# Tuning a minibinder against an archaeal NifU-like domain

The target is an archaeal protein containing a NifU N-terminal domain, a family associated with iron-sulfur cluster assembly. The binder is a helical miniprotein of 80 residues.

Target sequence: MKTDSIYKEELMDIYSEKLNFGKLKNKTNSGTLKNPGCEDEFTLELDIKKGKINDAKFHGTGCVISTVSVSVLTEKIKGMDLENAKKLTKKDLDHLLGIEIIPTRIKCELLSLEILKRIK

Starting binder: GLDNLSKKEKKKMYKEMLIFPIVKEVEEEHLKKGLTPEEFDKAKDKVTKEKKKEHPELFDEEFEAELELQLKELAEYLNQ

Computed backbone of the complex, before any changes:
């Protein structure tokens, strides 16, 4: 049905459970970025061991789309090599979210990936 | 779940989750038909009115301002 397919209860669960929201006890790397012209601002914290992401969390503020995108991204990258994690794309995030994000909200979705790409 | 959120946080989540399908439905109609600016405004008003009937408690002043902003951004995007 066209009218019922846009949002999933799963995204509401991810948002309400605050998946991966918080600060890491053993943070080794982090990055912060704000979307220009809006209030979305997140800090991504990584615990990297031998080039692999052992754990990931984030904190900050943002809309529902940007928040759930950071949540699913941080969950996905656990156990990945950092350089391979940086190769994730919008298509990968859309698969994790289970929906295709509309063009006007793409900057909200991609804030998470942009932060990750800037972490050194 | 939802028990971890305050009433205010729940209302914010429901508002933002409602804006997305409104904007997406208007976009999809434009992509399907190639709406004129007048037709775009009519599609916007129609979808908004339908959703307001379903969720009148979410359509406060803050919600309507944010929705109008996002529909304006959509119109600008589609005119590029």
């Amino acid at each position: 049905m066209k009218t019922d397919s846009i949002y999933k209860e799963e995204l509401m669960d991810i948002y309400s459970e605050k998946l991966n929201f918080g600060k890491l006890k053993n943070k080794t790397n982090s990055g912060t970025l704000k979307n220009p012209g809006c209030e979305d601002e997140f800090t991504l914290e990584l615990d990297i061991k031998k080039g692999k992401i052992n754990d990931a969390k984030f904190h900050g503020t943002g809309c529902v789309i940007s928040t759930v995108s950071v949540s699913v991204l941080t969950e996905k990258i656990k156990g990945m090599d950092l350089e391979n994690a940086k190769k994730l794309t919008k298509k990968d995030l859309d698969h994790l979210l289970g929906i295709e994000i509309i063009p006007t909200r793409i900057k909200c979705e991609l804030l998470s990936l942009e932060i990750l790409k800037r972490i050194k | 779940g939802l028990d971890n959120l305050s009433k205010k946080e729940k209302k914010k989540m429901y508002k933002e989750m409602l804006i997305f399908p409104i904007v997406k439905e208007v976009e999809e109609e434009h992509l399907k038909k190639g709406l004129t600016p007048e037709e775009f405004d009519k599609a916007k008003d129609k979808v908004t009115k339908e959703k307001k009937k379903e969720h009148p408690e979410l359509f406060d002043e803050e919600f309507e301002a944010e929705l109008e902003l996002q529909l304006k951004e959509l119109a600008e995007y589609l005119n590029q």

The site spans the target's N-terminal stretch from D4 to K18, a short segment from C63 to I65, and a loop from I99 to R105. All structures and outcomes here are computed predictions, with no experimental check behind them.

Each round makes several replacements in the current lead and is compared with it. The first lead is the starting binder, which has no reliably modelled placement on the target.

## Helices 1 and 3 and the N-terminal loop

Round 1 tries L5I, E9D, V23T and Q70R, and affinity is estimated to be lower than the current lead's. These branch a loop residue closer to the backbone, shorten an acid and add a hydroxyl in helix 1, and put a charge on helix 3. Neither design docks convincingly, so contacts cannot explain the loss.

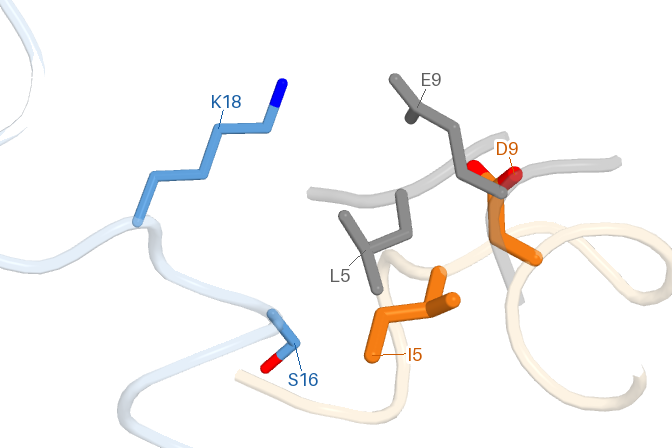
L5I and E9D near target S16 and K18, with old side chains in gray, new ones in orange and target residues in blue. Only one of the repeated predictions is pictured each time, with dashes for its possible hydrogen bonds; the discussion ignores those that don't recur across predictions.

Round 2 makes G1S, K12R and F20Y, and the predicted binding verdict is neutral. Positions 1 and 20 gain hydroxyls, while position 12 stays positive. The placement remains uncertain, and the replacements are not kept.

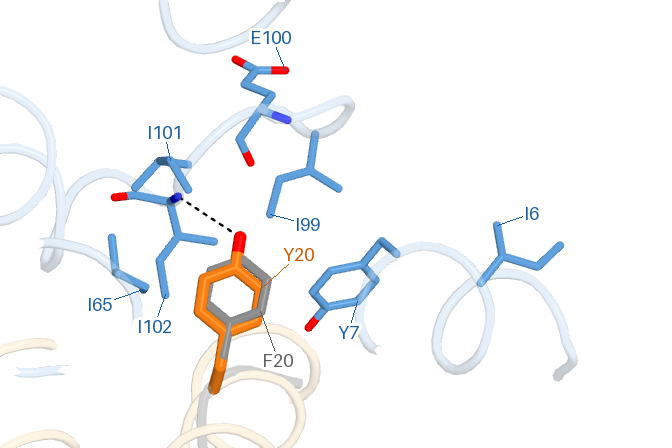
F20Y with target I6, Y7, I65 and I99 to I102.

In round 3, F20I, P21L and L74R weaken predicted binding. Helix 1 loses an aromatic ring and a proline, and helix 3 swaps a hydrophobic residue for a charged one. There is no dependable interface to show which matters.

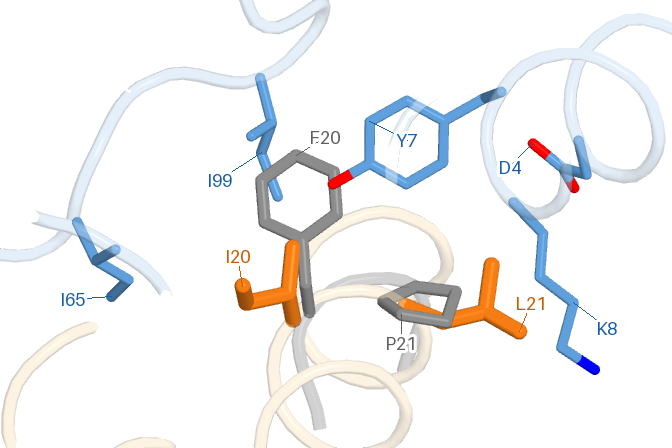
F20I and P21L near target D4, Y7, K8, I65 and I99, with the old binder overlaid on the new pose.

Round 4 brings V23M, K24Q and E73A, and the modelled binder engages the target less readily. It has a longer side chain at 23 and no charge at 24 or 73, but still no settled position.

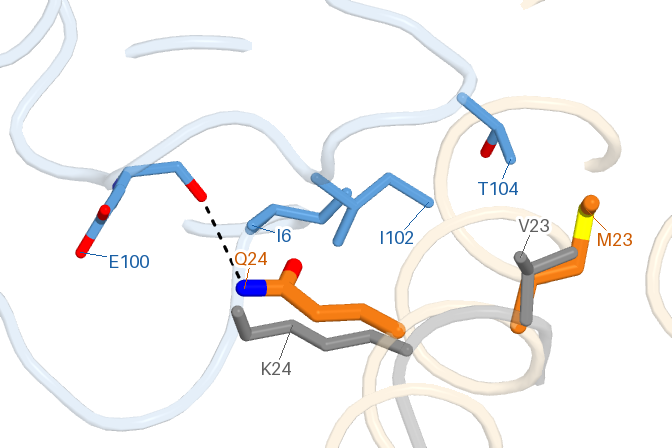
K24Q and V23M with target I6, E100, I102 and T104.

With E9F, M17F and K24T in round 5, computed affinity is diminished. Two aromatic rings and a threonine make helix 1 more hydrophobic, without producing a trustworthy complex.

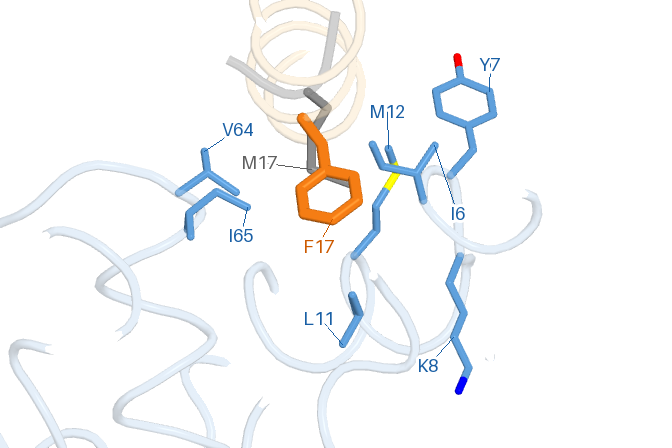
M17F among target Y7, K8, L11, M12, V64 and I65.

Round 6 combines N4E, E9N, E27Q and E73Q, and expected affinity is compromised. Three acids become amides and the N-terminal loop gains an acid. The docking is again too uncertain to interpret.

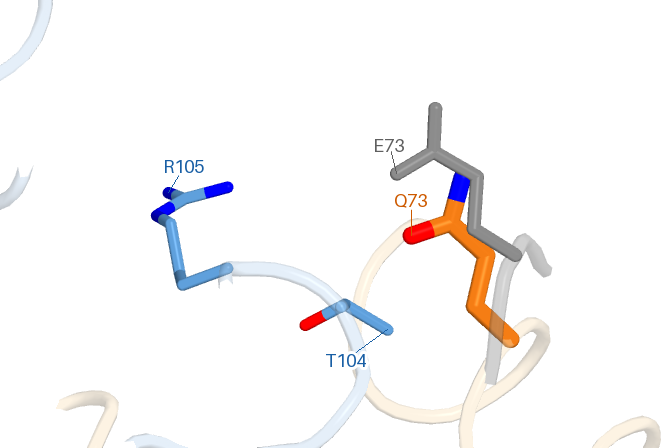
E73Q beside target T104 and R105.

Round 7's variant, G1N with E16I, has a lower estimated affinity than the current lead. The terminus gains an amide and helix 1 trades an acid for a branched hydrocarbon, with no reliable contacts to compare.

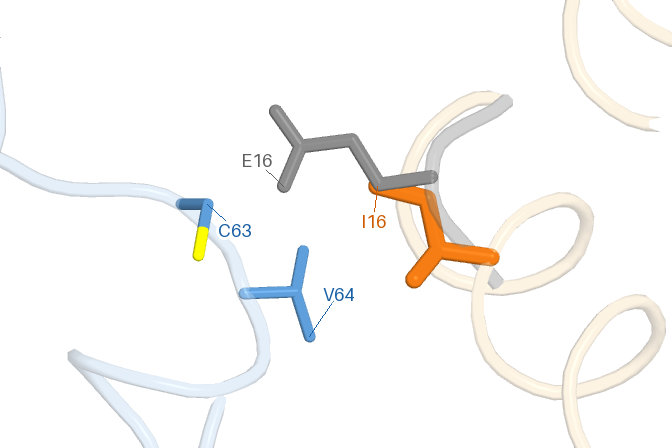
E16I beside target C63 and V64.

For E9N, E16M and Y77F in round 8, the predicted verdict is unfavorable. Helix 1 loses two acids and helix 3 a hydroxyl, and the placement stays unresolved.

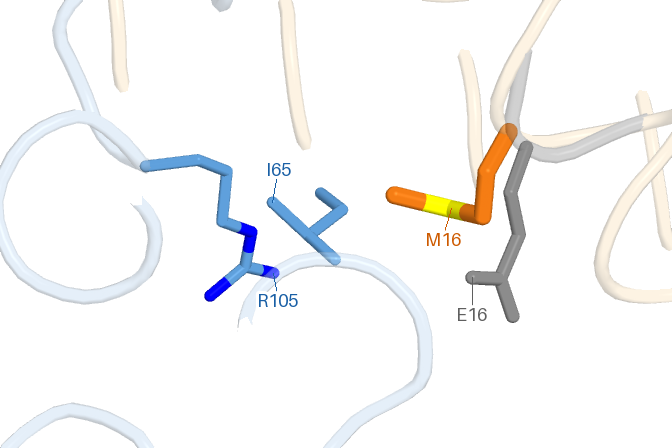
E16M near target I65 and R105, with the old binder overlaid on the new pose.

Round 9's L5E, E9D, E16Q and L74A weaken modelled binding, again without a dependable complex. Every variant that replaces binder E9 or E16 has lost ground, though always with other changes present. The starting binder is still the current lead.

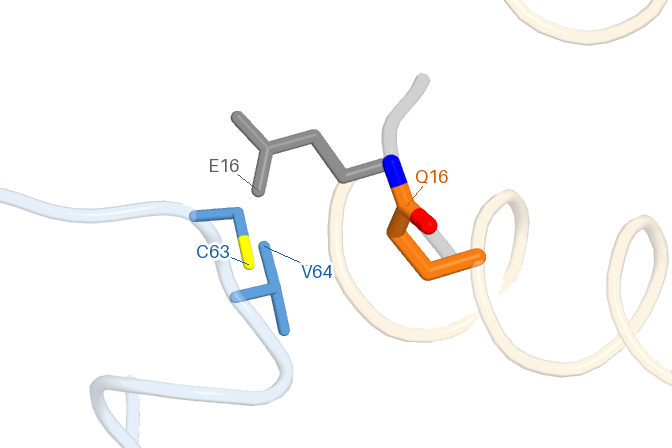
E16Q beside target C63 and V64.

## Helix 1 and the target's I102 region

Round 10 pairs G1S with F20Y, and the binder is predicted to bind more readily. Both replacements carry forward, and there is now an interface to read. Binder Y20 rests against target Y7, I65, I99, I101 and I102, and hydrogen-bonds to the target backbone at E100 and I102. Binder S1 only grazes target S16 and E17.

Tyrosine plausibly suits this patch because its ring covers hydrophobic side chains while its hydroxyl, which phenylalanine lacks, can reach exposed backbone. Neither replacement is tested alone, however. Round 2 differs only by the addition of K12R, so that arginine apparently cancels the benefit, for reasons the contacts don't reveal.

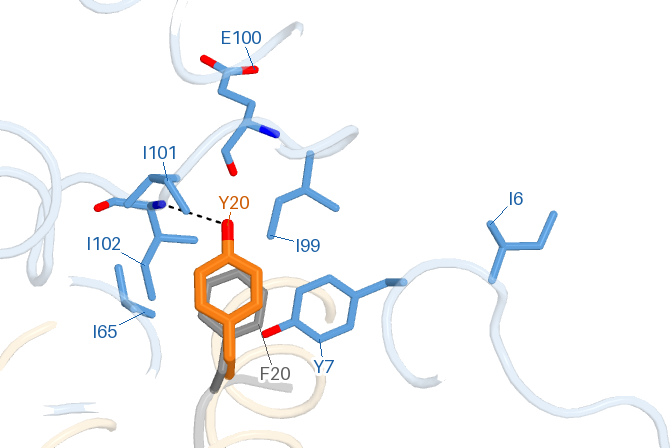
F20Y with target I6, Y7, I65 and I99 to I102.

Round 11 makes P21D, K24E and E25K, and predicted affinity improves by a large margin. This becomes the current lead. Binder P21 had leaned on target Y7, whereas D21 forms a salt bridge with target K8, despite lying near the like-charged target D4. Binder E24 gives up the lysine's hydrogen bond to the target's E100 backbone, stays against I102, and gains a bridge to K8 and a hydrogen bond to Y7. Binder K25 pairs with target D4, where E25 had no lasting contact.

Elsewhere, binder N4, L5 and M13 pick up target S16, Y15 and V64, respectively. Binder M17 leaves target Y7, and binder Q70 loses its hydrogen bond to target R105. Better charge matching is a likely explanation, and removing a helix-disrupting proline may help, but the three replacements share the credit.

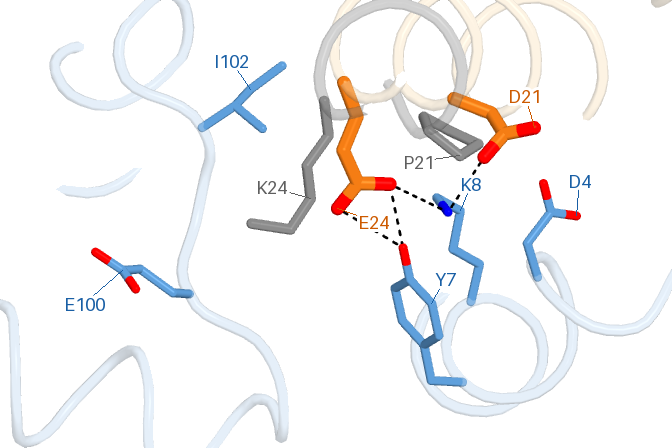
K24E and P21D with target D4, Y7, K8, E100 and I102.

## The N-terminal loop and the target's M12 region

Round 12 tries N4S and L5I, and expected affinity is essentially unaltered, so the current lead stays. Binder S4 preserves the asparagine's hydrogen bond to the target's S16 backbone. Binder I5 still touches target S16 but loses the leucine's contact with Y15. Binder E9 gains interactions with target Y15 and K18, while binder S1 loses its hydrogen bond to target S16. These changes may roughly cancel.

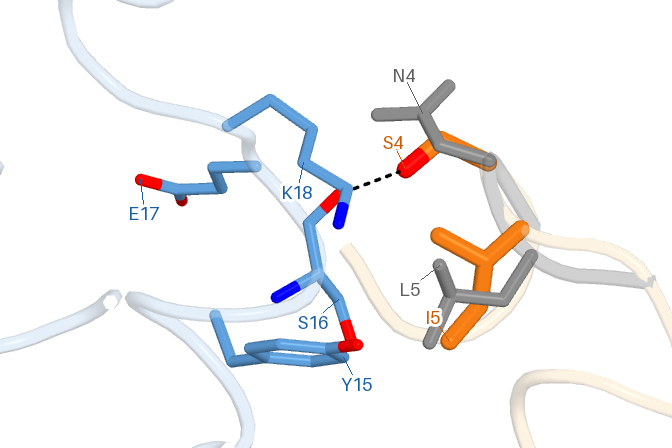
L5I and N4S with target Y15, S16, E17 and K18.

In round 13, the S1Q and L2M variant's estimated affinity is close to the current lead's, and it is not kept. Binder S1's backbone hydrogen bonds to target S16 and E17 give way to Q1 lying against target D13. Position 2 trades a glancing contact with target M12 and S16 for an equally faint one with E17. Binder N4 rearranges its hydrogen bonds and meets target K18, suggesting that this loop has several comparable ways to sit.

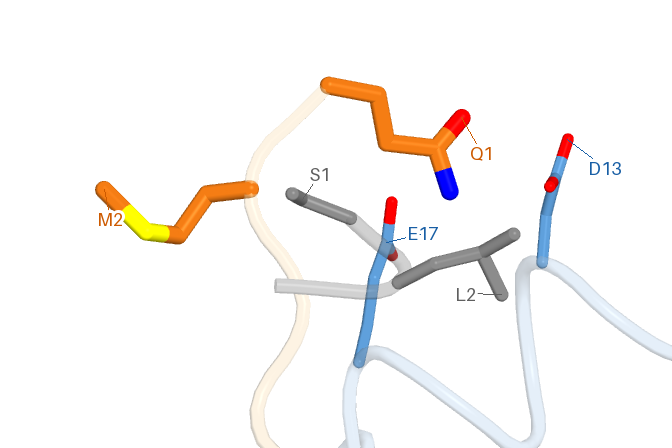
S1Q and L2M near target D13 and E17, with the old binder overlaid on the new pose.

For round 14's L2V, S6P, E61K and K72A, the computed verdict is favorable, and all four enter the current lead. Where binder L2 merely brushed the target, V2 sits against target M12 and hydrogen-bonds through its backbone to target S16. A compact side chain may let the loop settle closer.

Positions 6, 61 and 72 make no persistent target contact before or after, but could act through the binder's fold, so valine cannot take sole credit. Binder E9 gains a hydrogen bond to target Y15 and a salt bridge to K18, although these also appeared in round 12 without a net benefit. Binder N4 loses its bond to target S16, and Y20 its contact with target I99.

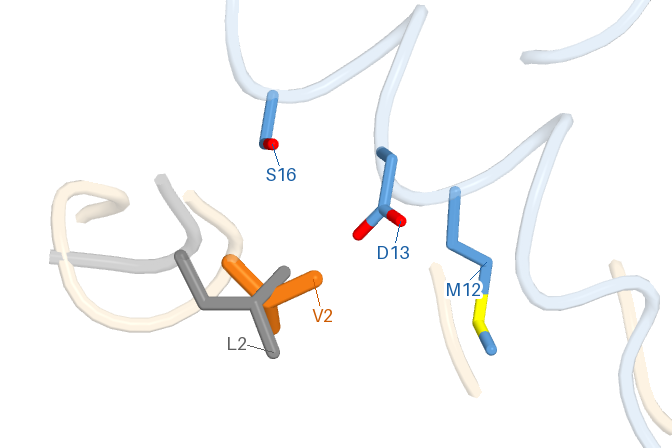
L2V with target M12, D13 and S16.

In round 15, M17Q, E24D and L58Y sharply weaken predicted binding and are discarded. Binder M17 had nestled among target K8, L11, M12 and V64, but polar Q17 instead hydrogen-bonds to target S5 and lies against Y7. The shorter binder D24 retains target I102 but loses the bridge to K8. Position 58 has no steady contact either way.

The whole binder shifts, with E16 leaving target V64 and Y20 meeting target I6. Losing both a hydrophobic anchor and a salt bridge could explain the drop, though their effects are not separated.

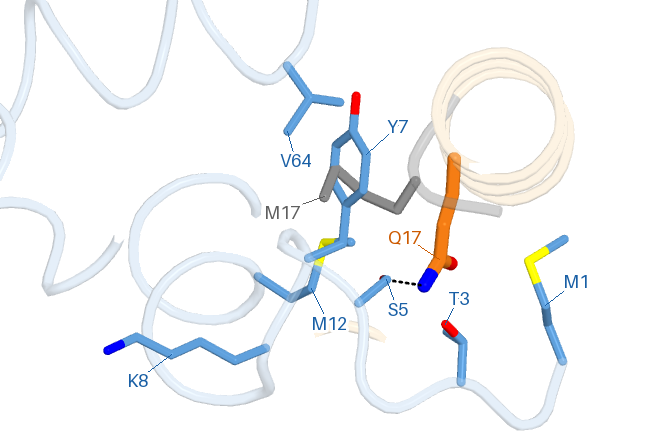
M17Q with target S5, Y7, K8, M12 and V64.

Round 16 introduces V2M and L58N, and the modelled binder engages the target less readily than the current lead. Binder M2 still touches target M12, but the backbone hydrogen bond to S16 is gone, consistent with a compact residue fitting better here. Position 58 again makes no lasting contact, yet both rounds that replace this leucine lose ground, so it may support the binder's own structure.

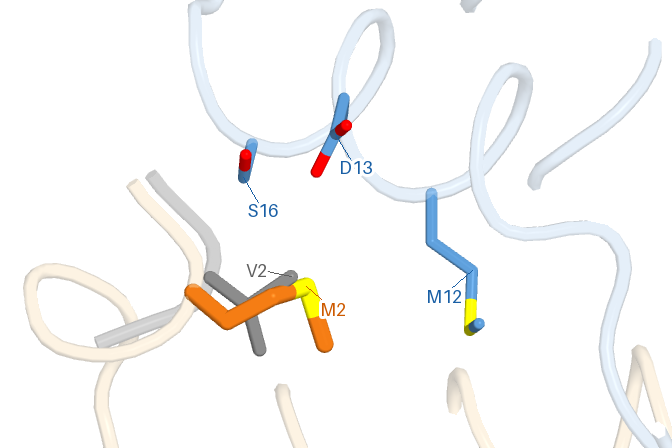
V2M with target M12, D13 and S16.

## The whole interface

The best design comes from round 14 and carries G1S, L2V, S6P, F20Y, P21D, K24E, E25K, E61K and K72A. It is predicted to bind far better than the starting binder, with a confidently modelled interface.

Final binder: SVDNLPKKEKKKMYKEMLIYDIVEKVEEEHLKKGLTPEEFDKAKDKVTKEKKKEHPELFDKEFEAELELQLAELAEYLNQ

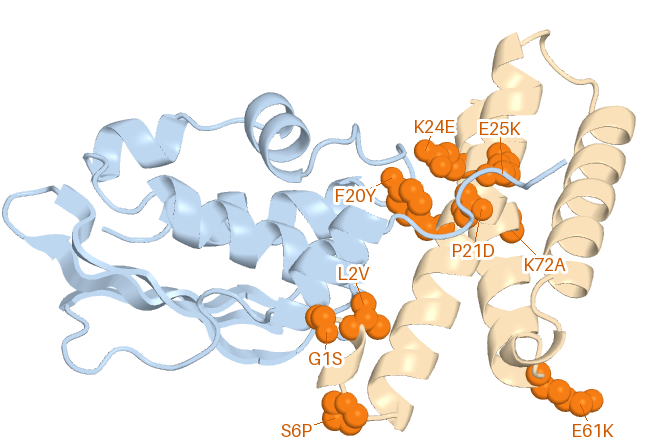
The final complex, with the target in pale blue, the binder in pale orange and side chains that differ from the start as orange spheres.

The predictions favor a hydrophobic face on binder helix 1. M13, Y14 and M17 gather around target M12, with M13 and M17 also reaching V64. Position 20 suits a ring with a hydroxyl: Y20 meets target K8, I65, I102 and R105 and hydrogen-bonds to the I102 backbone. Binder V23, L74 and Y77 extend the coverage along target I102 to T104.

Around that face, the models favor glutamates at binder 9 for target Y15 and K18, at 16 for the target's V64 backbone, and at 24 for target K8. Target D4 takes a positive partner, which in the final model is binder K51. The round 11 salt bridges from binder D21 and K25 do not persist, and D21 remains near the like-charged D4. At the N-terminus, small residues at 1 and 2 hydrogen-bond through their backbones to target S16, while L5 covers target Y15.

The predictions argue against arginine at binder position 12. More tentatively, since these changes came in groups, they also disfavor a polar residue at 17, a shorter acid at 24, a long side chain at 2, and replacing E9, E16 or L58.